Biochemist: The target is the toxin component of a putative toxin-antitoxin system from Eubacteriales: MKNIHDILLEFSQEVRQLFGDKLTKIILYGSYARGEQRENSDVDIMILADIEPEEVSYYADKAFDIAYKFELRFQIEINPNIQSIKVYEKWKTAYPFFMNLKRMGLRYEPRYLRKRTCQV

The starting binder is a nanobody: QGQLVESGGGLVQPGGSLRLSCADAGDITSRYHMAWYRQAPGKERELVARINNADSPLYADFVKGRFTISRDNAKSTLYLQMNSLKPEDTAMYYCARYERNGNIWRAAYWGQGTRVTVSA

Predicted complex (target, then binder):
């Protein structure tokens, strides 16, 4: 049975295919990033991309379709959150949610998982 | 409004059929992702089927062609046609409607559930 990190690597590959060169970062946050998850906990994923506000609806729908495929296969609820990289960079030191994401998030890059994005 | 009301559950013999309905009194369009979930006593909730905002259905592997999710926009009703029912399908069945809140799709409305019991 695949562990959560192998599943999120596979999920991240499909997200990369969706966004192409616009993809900037994929960050796990919430209870799974803190190690506080329970068996029925949602998996919260931030997807930062170089997109305009008008594109958010399109990418949110497509990312949610990807997340549902994984929920149907693995019974793990993945909640993708699509955000413009410009908005994140502008507010990452001012909004508590973005500050926590910056401090405690775990980046998912296709090549490896050992790198952490937890910065203070 | 925004409440979802499930109906159509009951007691059925193995091999039987049931059609579940979920009335969405406040929404007559198909602009939302909707899903059927189930939860058996002592087990985790699991996703059964999803219909996306373009009416494209997806199913869990355990469905194996036995169930069909559909939507009738004129009646604002989501359906789950269940055929060839098995004892392991015994559960409380819930419908859910997702709404976009900012950059996130989230389950905003849940029904109270309808009980399905499959027993010899």
């Amino acid at each position: 049975m695949k562990n959560i990190h192998d599943i999120l690597l596979e999920f991240s590959q499909e997200v990369r295919q969706l966004f192409g060169d616009k993809l900037t970062k994929i960050i796990l946050y919430g209870s799974y990033a803190r190690g506080e998850q329970r068996e029925n906990s949602d998996v919260d994923i931030m997807i930062l991309a170089d997109i305009e506000p008008e594109e958010v609806s399109y990418y949110a729908d497509k990312a949610f379709d990807i997340a549902y495929k994984f929920e149907l296969r693995f019974q793990i609820e993945i909640n993708p959150n699509i955000q413009s990289i410009k908005v994140y960079e502008k507010w990452k030191t001012a909004y508590p949610f973005f500050m926590n994401l910056k401090r405690m998030g775990l980046r998912y890059e296709p090549r490896y998982l050992r790198k952490r994005t937890c910065q203070v | 409004q925004g409440q979802l009301v499930e109906s159509g559950g009951g007691l059925v013999q193995p091999g039987g059929s049931l059609r579940l309905s979920c009335a969405d009194a406040g929404d007559i369009t198909s602009r939302y992702h909707m899903a059927w979930y189930r939860q058996a006593p002592g087990k985790e909730r699991e996703l059964v089927a999803r219909i996306n905002n373009a009416d494209s259905p997806l199913y869990a592997d355990f469905v194996k062609g036995r169930f069909t999710i559909s939507r009738d926009n004129a009646k604002s009703t989501l359906y789950l046609q269940m055929n060839s029912l098995k004892p392991e399908d015994t559960a409380m069945y819930y419908c859910a409607r997702y709404e976009r809140n900012g950059n996130i799709w989230r389950a905003a409305y849940w029904g109270q559930g309808t009980r399905v019991t499959v027993s010899a």

What is the site like?

Structural biologist: It is mainly a helix, where the target's Phe64, Tyr68 and Leu72 lie among acidic Asp61, Asp65 and Glu71, plus a strand carrying Glu77 and Asn79. All structures and binding effects here are computed, with no experimental test. Numbering is sequential along each chain.

Biochemist: Is Tyr98Thr, in CDR3, tolerated without loss of affinity?

Structural biologist: No, predicted affinity falls. Neither the starting design nor this variant docks convincingly, so contacts cannot explain why.

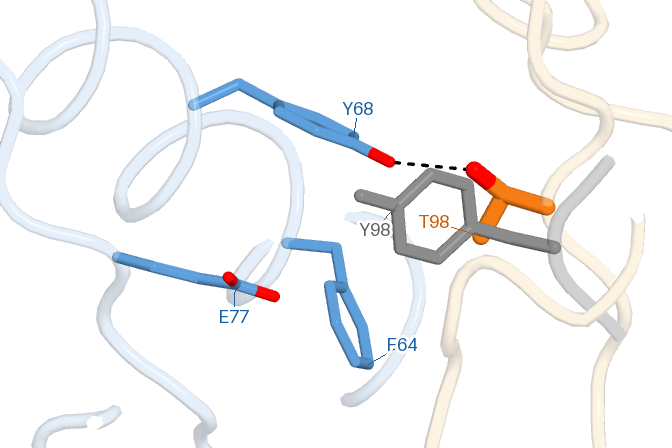
Tyr98Thr, with the old side chain gray, the new one orange, and target Phe64, Tyr68 and Glu77 blue. Each close-up shows one of several predicted models, with close polar atoms joined by dashes; the text counts only contacts that most of the models share.

Biochemist: Your verdict on Asn103Tyr in CDR3: help, hindrance or neither?

Structural biologist: A predicted hindrance. A small amide becomes a bulky ring, but there is no dependable pose to interpret.

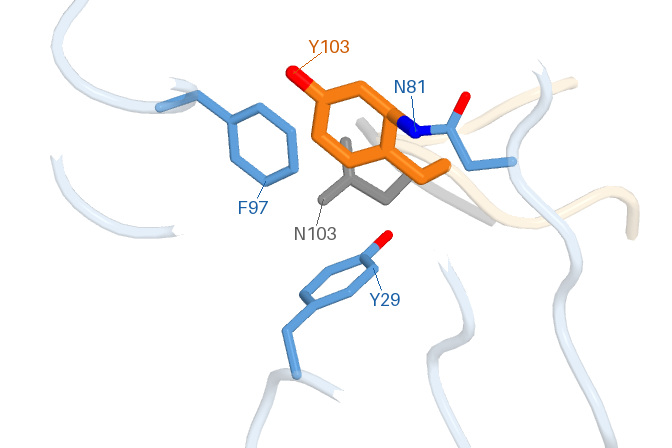
Asn103Tyr with target Tyr29, Asn81 and Phe97, the old binder laid onto the new pose.

Biochemist: What happens to binding with Trp105Ser, in the same loop?

Structural biologist: It likely goes down. Losing a large aromatic surface could matter, though the binder's placement remains unclear.

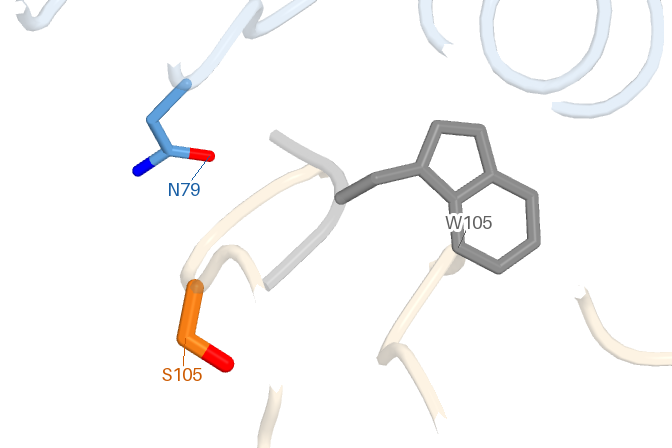
Trp105Ser with target Asn79, the old binder laid onto the new pose.

Biochemist: Does Asn103Asp cost us anything?

Structural biologist: Yes, modelled binding weakens. Added negative charge might be unwelcome near an acidic site, but no reliable contacts support that guess.

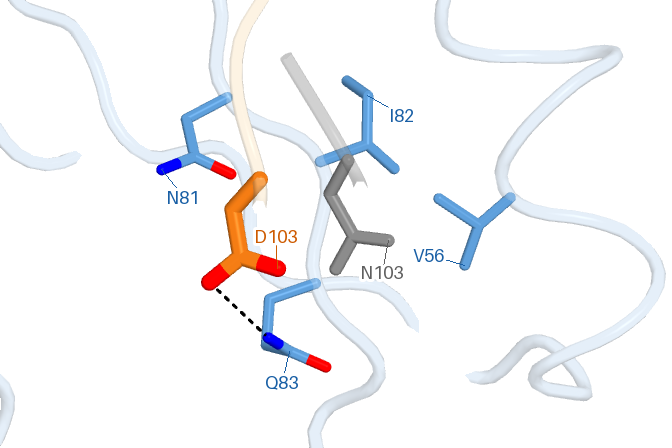
Asn103Asp with target Val56, Asn81, Ile82 and Gln83.

Biochemist: Leu58Phe, in CDR2: keep or toss?

Structural biologist: Keep; predicted binding improves, and this becomes the working design. The nanobody now takes a credible pose, with its Phe58 against target Asp65, Lys69 and Leu72. The broader ring probably covers that leucine and the lysine's hydrocarbon stem better.

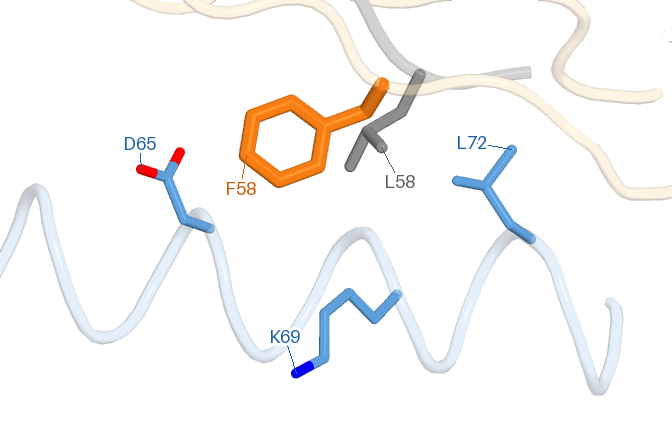
Leu58Phe with target Asp65, Lys69 and Leu72.

Biochemist: Is Gly102Val tolerated in CDR3?

Structural biologist: No, affinity is expected to drop, and the pose becomes uncertain. The glycine has no consistent target contact, so perhaps it allows a loop shape that branched valine resists.

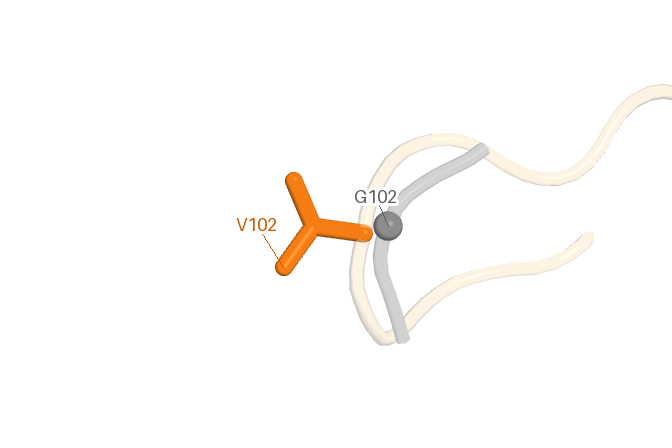
Gly102Val, with no target residue near enough to draw.

Biochemist: Is Asn103Trp a help, a hindrance or neither?

Structural biologist: A hindrance, by prediction. In the working design, Asn103 touches target Val56 and hydrogen-bonds to the backbone of target Ile82. Tryptophan leaves no clear docking, possibly because it is too bulky to reproduce that arrangement.

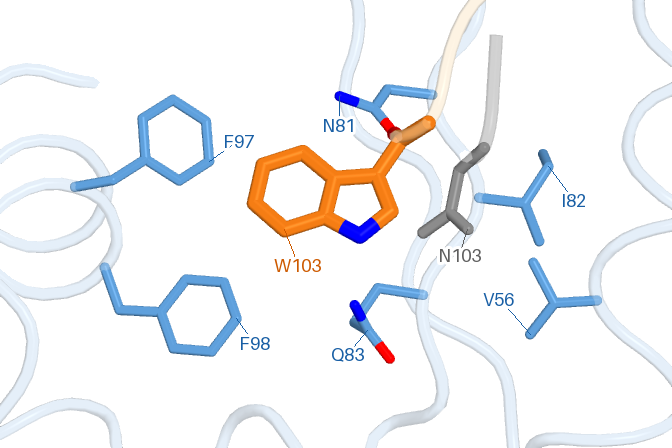
Asn103Trp with target Val56, Asn81, Ile82 and their neighbours.

Biochemist: What happens with Asn52Arg, in CDR2?

Structural biologist: Predicted binding falls sharply. Asn52 sits against target Asp65 and hydrogen-bonds to it, whereas the variant has no settled pose. Arginine's charge should suit an aspartate, so I suspect its length is the problem.

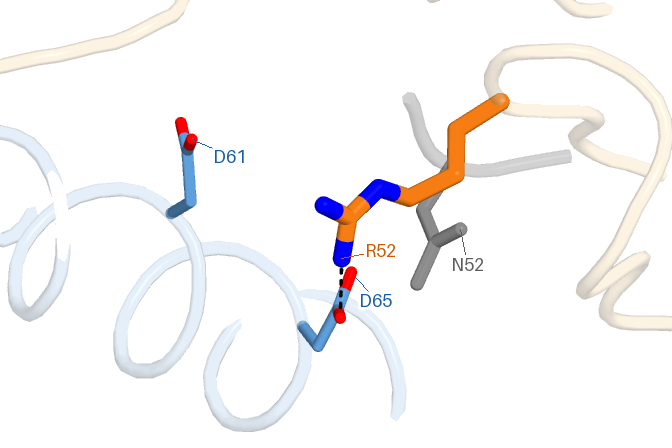
Asn52Arg with target Asp61 and Asp65.

Biochemist: Do Asn52Thr, Trp105Ser and Ala107Thr together cost us anything?

Structural biologist: Yes, a great deal of predicted binding, along with a reliable pose. Beforehand, Asn52 bonds to target Asp65, while Trp105 hydrogen-bonds to target Asp61 and rests on Phe64. Ala107, in CDR3, has no lasting contact. The replacements at 52 and 105 may not reach those partners, but this trial cannot separate the mutations.

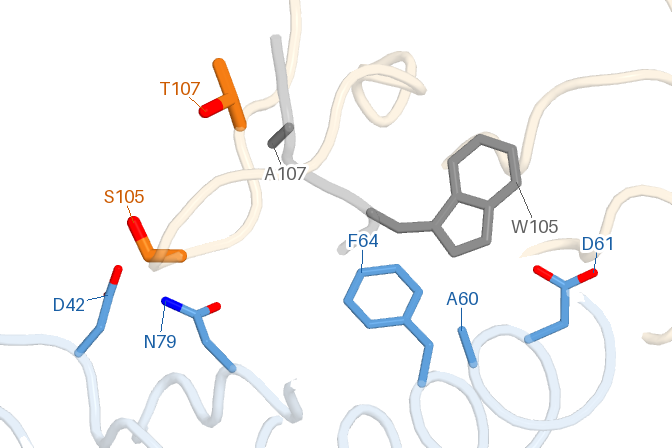
Trp105Ser and Ala107Thr laid onto the earlier pose, with target Asp61, Phe64 and Asn79.

Biochemist: Asn52Thr, Tyr98Arg and Trp105Ser: keep or toss?

Structural biologist: Toss; computed binding is far worse, and the docking is unresolved. Besides changing positions 52 and 105 again, this removes a tyrosine that lies against target Phe64 and Tyr68 and hydrogen-bonds to the latter. Losing both rings could be costly, and the arginine cannot be blamed alone.

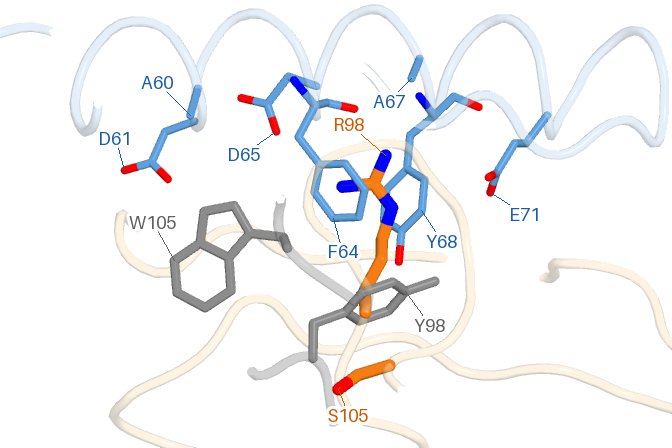
Tyr98Arg and Trp105Ser laid onto the earlier pose, with target Asp61, Phe64, Tyr68 and Glu71.

Biochemist: Are His33Asn, Arg50Trp and Asn53Tyr tolerated together?

Structural biologist: No, modelled affinity declines. His33, in CDR1, touches target Phe64. In CDR2, Arg50 lies along target Phe64 and Tyr68 and forms a salt bridge with Asp65, while Asn53 hydrogen-bonds to target Asp61. The variant has no trustworthy pose, perhaps because aromatics replace good partners for those acids.

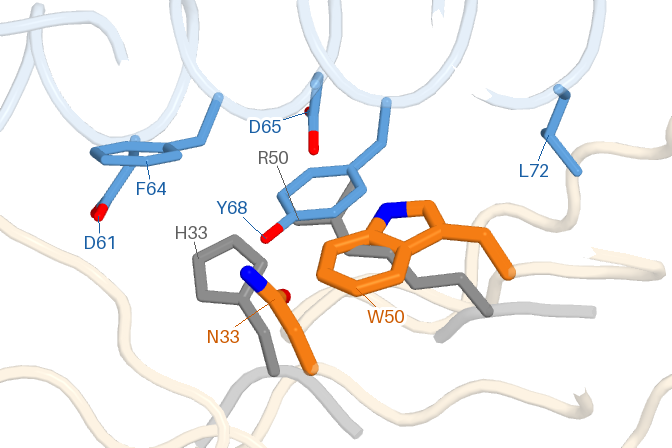
Arg50Trp and His33Asn with target Asp61, Phe64, Asp65 and Tyr68.

Biochemist: What is your verdict on His33Asp?

Structural biologist: A predicted help, and it joins Leu58Phe in the working design. Where histidine touches target Phe64, aspartate meets target Tyr68 and hydrogen-bonds to it. Elsewhere, binder Arg100 trades a hydrogen bond to target Ser57 for a salt bridge with Asp61 and contact with Phe64, and binder Arg50 reaches target Leu72. Binder Asn52 and Tyr98 lose their packing against target Asp65 and Phe64, respectively. The gain may come from this whole rearrangement.

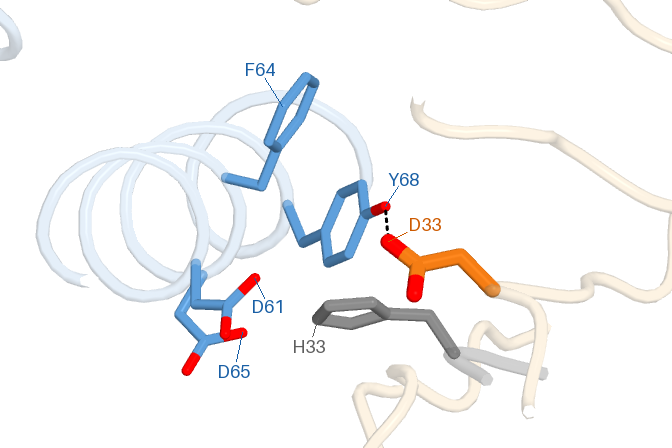
His33Asp with target Asp61, Phe64, Asp65 and Tyr68.

Biochemist: What happens with Asn52Thr, Asn53Ser and Phe58Leu?

Structural biologist: Binding likely drops steeply, and no firm pose remains. The asparagines hydrogen-bond to target Asp65 and Asp61, and the ring spans target Asp65, Tyr68, Lys69 and Leu72. Shortening all three side chains plausibly loosens CDR2's hold on the helix.

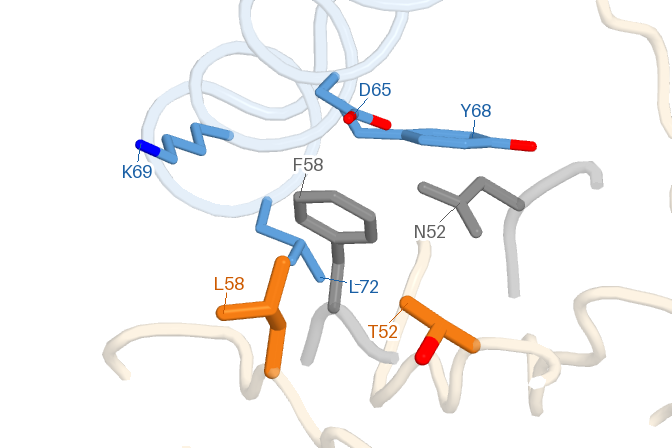
Phe58Leu and Asn52Thr with target Asp65, Tyr68, Lys69 and Leu72.

Biochemist: Is there a cost to Asn53Ser, Phe58Leu and Ile104Phe?

Structural biologist: Yes, a large predicted one, with the placement again in doubt. Binder Asn52 stays, but the amide bonding to target Asp61 and the ring on the helix both go, and CDR3's Ile104, which touches target Phe64, grows bulkier. Undoing Leu58Phe probably contributes, given its benefit alone.

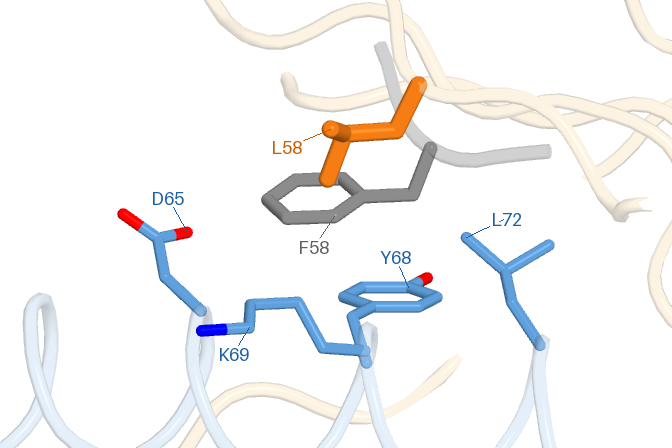
Phe58Leu with target Asp65, Tyr68, Lys69 and Leu72.

Biochemist: Tyr59Phe, in CDR2: keep or toss?

Structural biologist: Either; predicted binding is about the same. Both rings only graze target Leu72, so the hydroxyl seems to add little. The working design retains tyrosine.

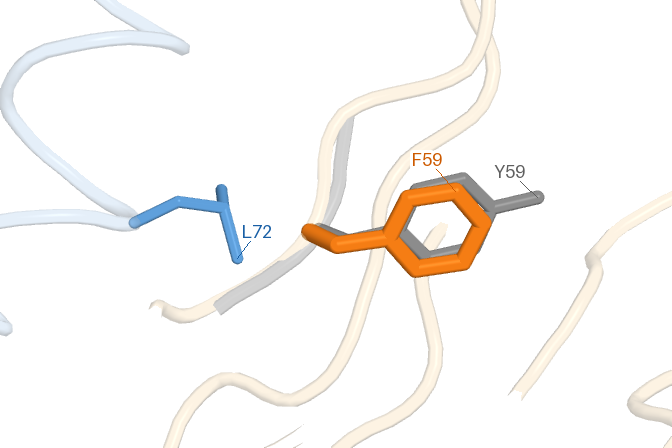
Tyr59Phe with target Leu72.

Biochemist: Is Arg100Lys, in CDR3, tolerated?

Structural biologist: No, computed affinity falls a long way. Lysine keeps the salt bridge with target Asp61 and adds hydrogen bonds to Ser57, but lacks arginine's packing against Asp61 and Phe64. The pose shifts: binder Tyr98 gains contact with target Tyr68 and binder Trp105 bonds to target Asp61, while binder Asp33 and Tyr37 lose their bonds to target Tyr68 and Glu77. Arginine's flat guanidinium group apparently supplies a fit that charge alone cannot.

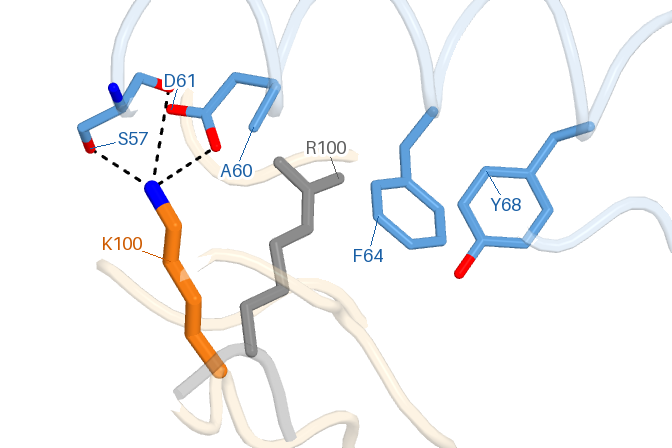
Arg100Lys with target Ser57, Asp61, Phe64 and Tyr68.

Biochemist: Tyr98Lys, Asn103Tyr and Trp105Tyr: help, hindrance or neither?

Structural biologist: A help in the predictions, so all three enter the working design. Tyr98 only brushes target Glu77, whereas Lys98 lies along target Phe64 and Tyr68, forms a salt bridge with Glu71 and hydrogen-bonds to Asn79. Binder Asn103 and Trp105 by now just skim target Asn81 and Asn79, and their replacements make no persistent contact. Binder Arg50 loses contact with target Leu72, as does binder Phe58 with target Lys69. The lysine, with its nonpolar stem and charged tip, looks well suited here, but no variant isolates its effect.

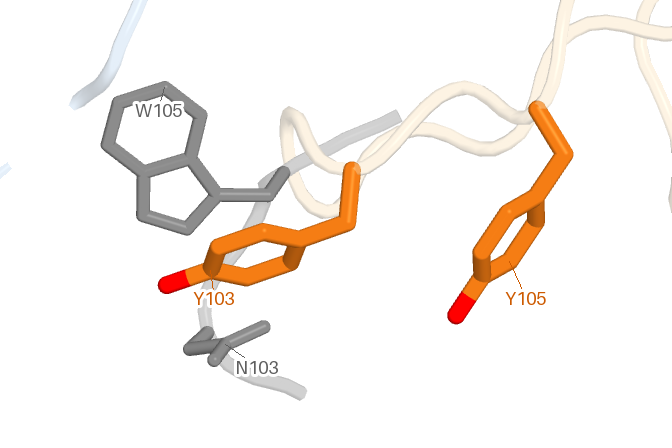
Asn103Tyr and Trp105Tyr, the old binder laid onto the new pose, with no target residue near enough to draw.

Biochemist: Which design comes out best overall?

Structural biologist: The one carrying His33Asp, Leu58Phe, Tyr98Lys, Asn103Tyr and Trp105Tyr. It is predicted to bind far better than the start, with moderate confidence in its interface: QGQLVESGGGLVQPGGSLRLSCADAGDITSRYDMAWYRQAPGKERELVARINNADSPFYADFVKGRFTISRDNAKSTLYLQMNSLKPEDTAMYYCARKERNGYIYRAAYWGQGTRVTVSA

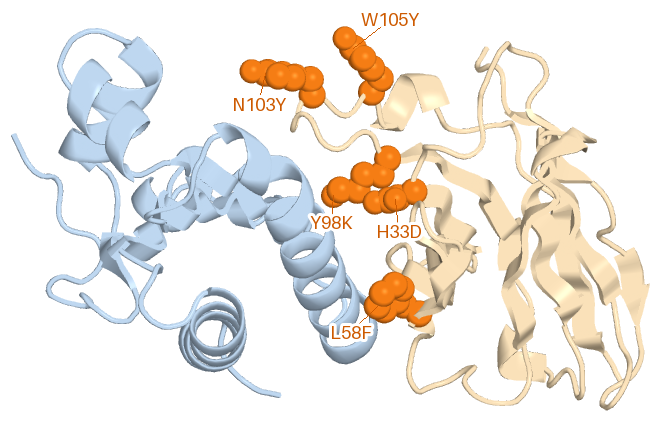
The final complex, with the target pale blue, the binder pale orange and the mutated side chains as orange spheres.

Biochemist: So what does this target want from a binder?

Structural biologist: The predictions favor covering the helix's nonpolar residues while pairing with the acids around them. In CDR2, that means phenylalanine at 58 over target Tyr68 and Leu72, a compact asparagine at 52 for target Asp65, and arginine at 50 for target Tyr68 and Glu71. In CDR3, they favor arginine at 100 for target Asp61 and Phe64 and, less certainly, lysine at 98 reaching target Glu71. Aspartate at 33 suits target Tyr68 despite the acidic surroundings. The framework takes part too, with Tyr37 bonding to target Glu77 and Leu47 against target Glu71 and Leu72, though neither is varied.

The predictions argue against arginine at 52, lysine at 100, valine at 102, leucine at 58, and replacing several contacting side chains with smaller ones at once. Position 103 fares poorly with each single mutation tried, yet accepts tyrosine in a later combination, so judge each mutation in the design that carries it.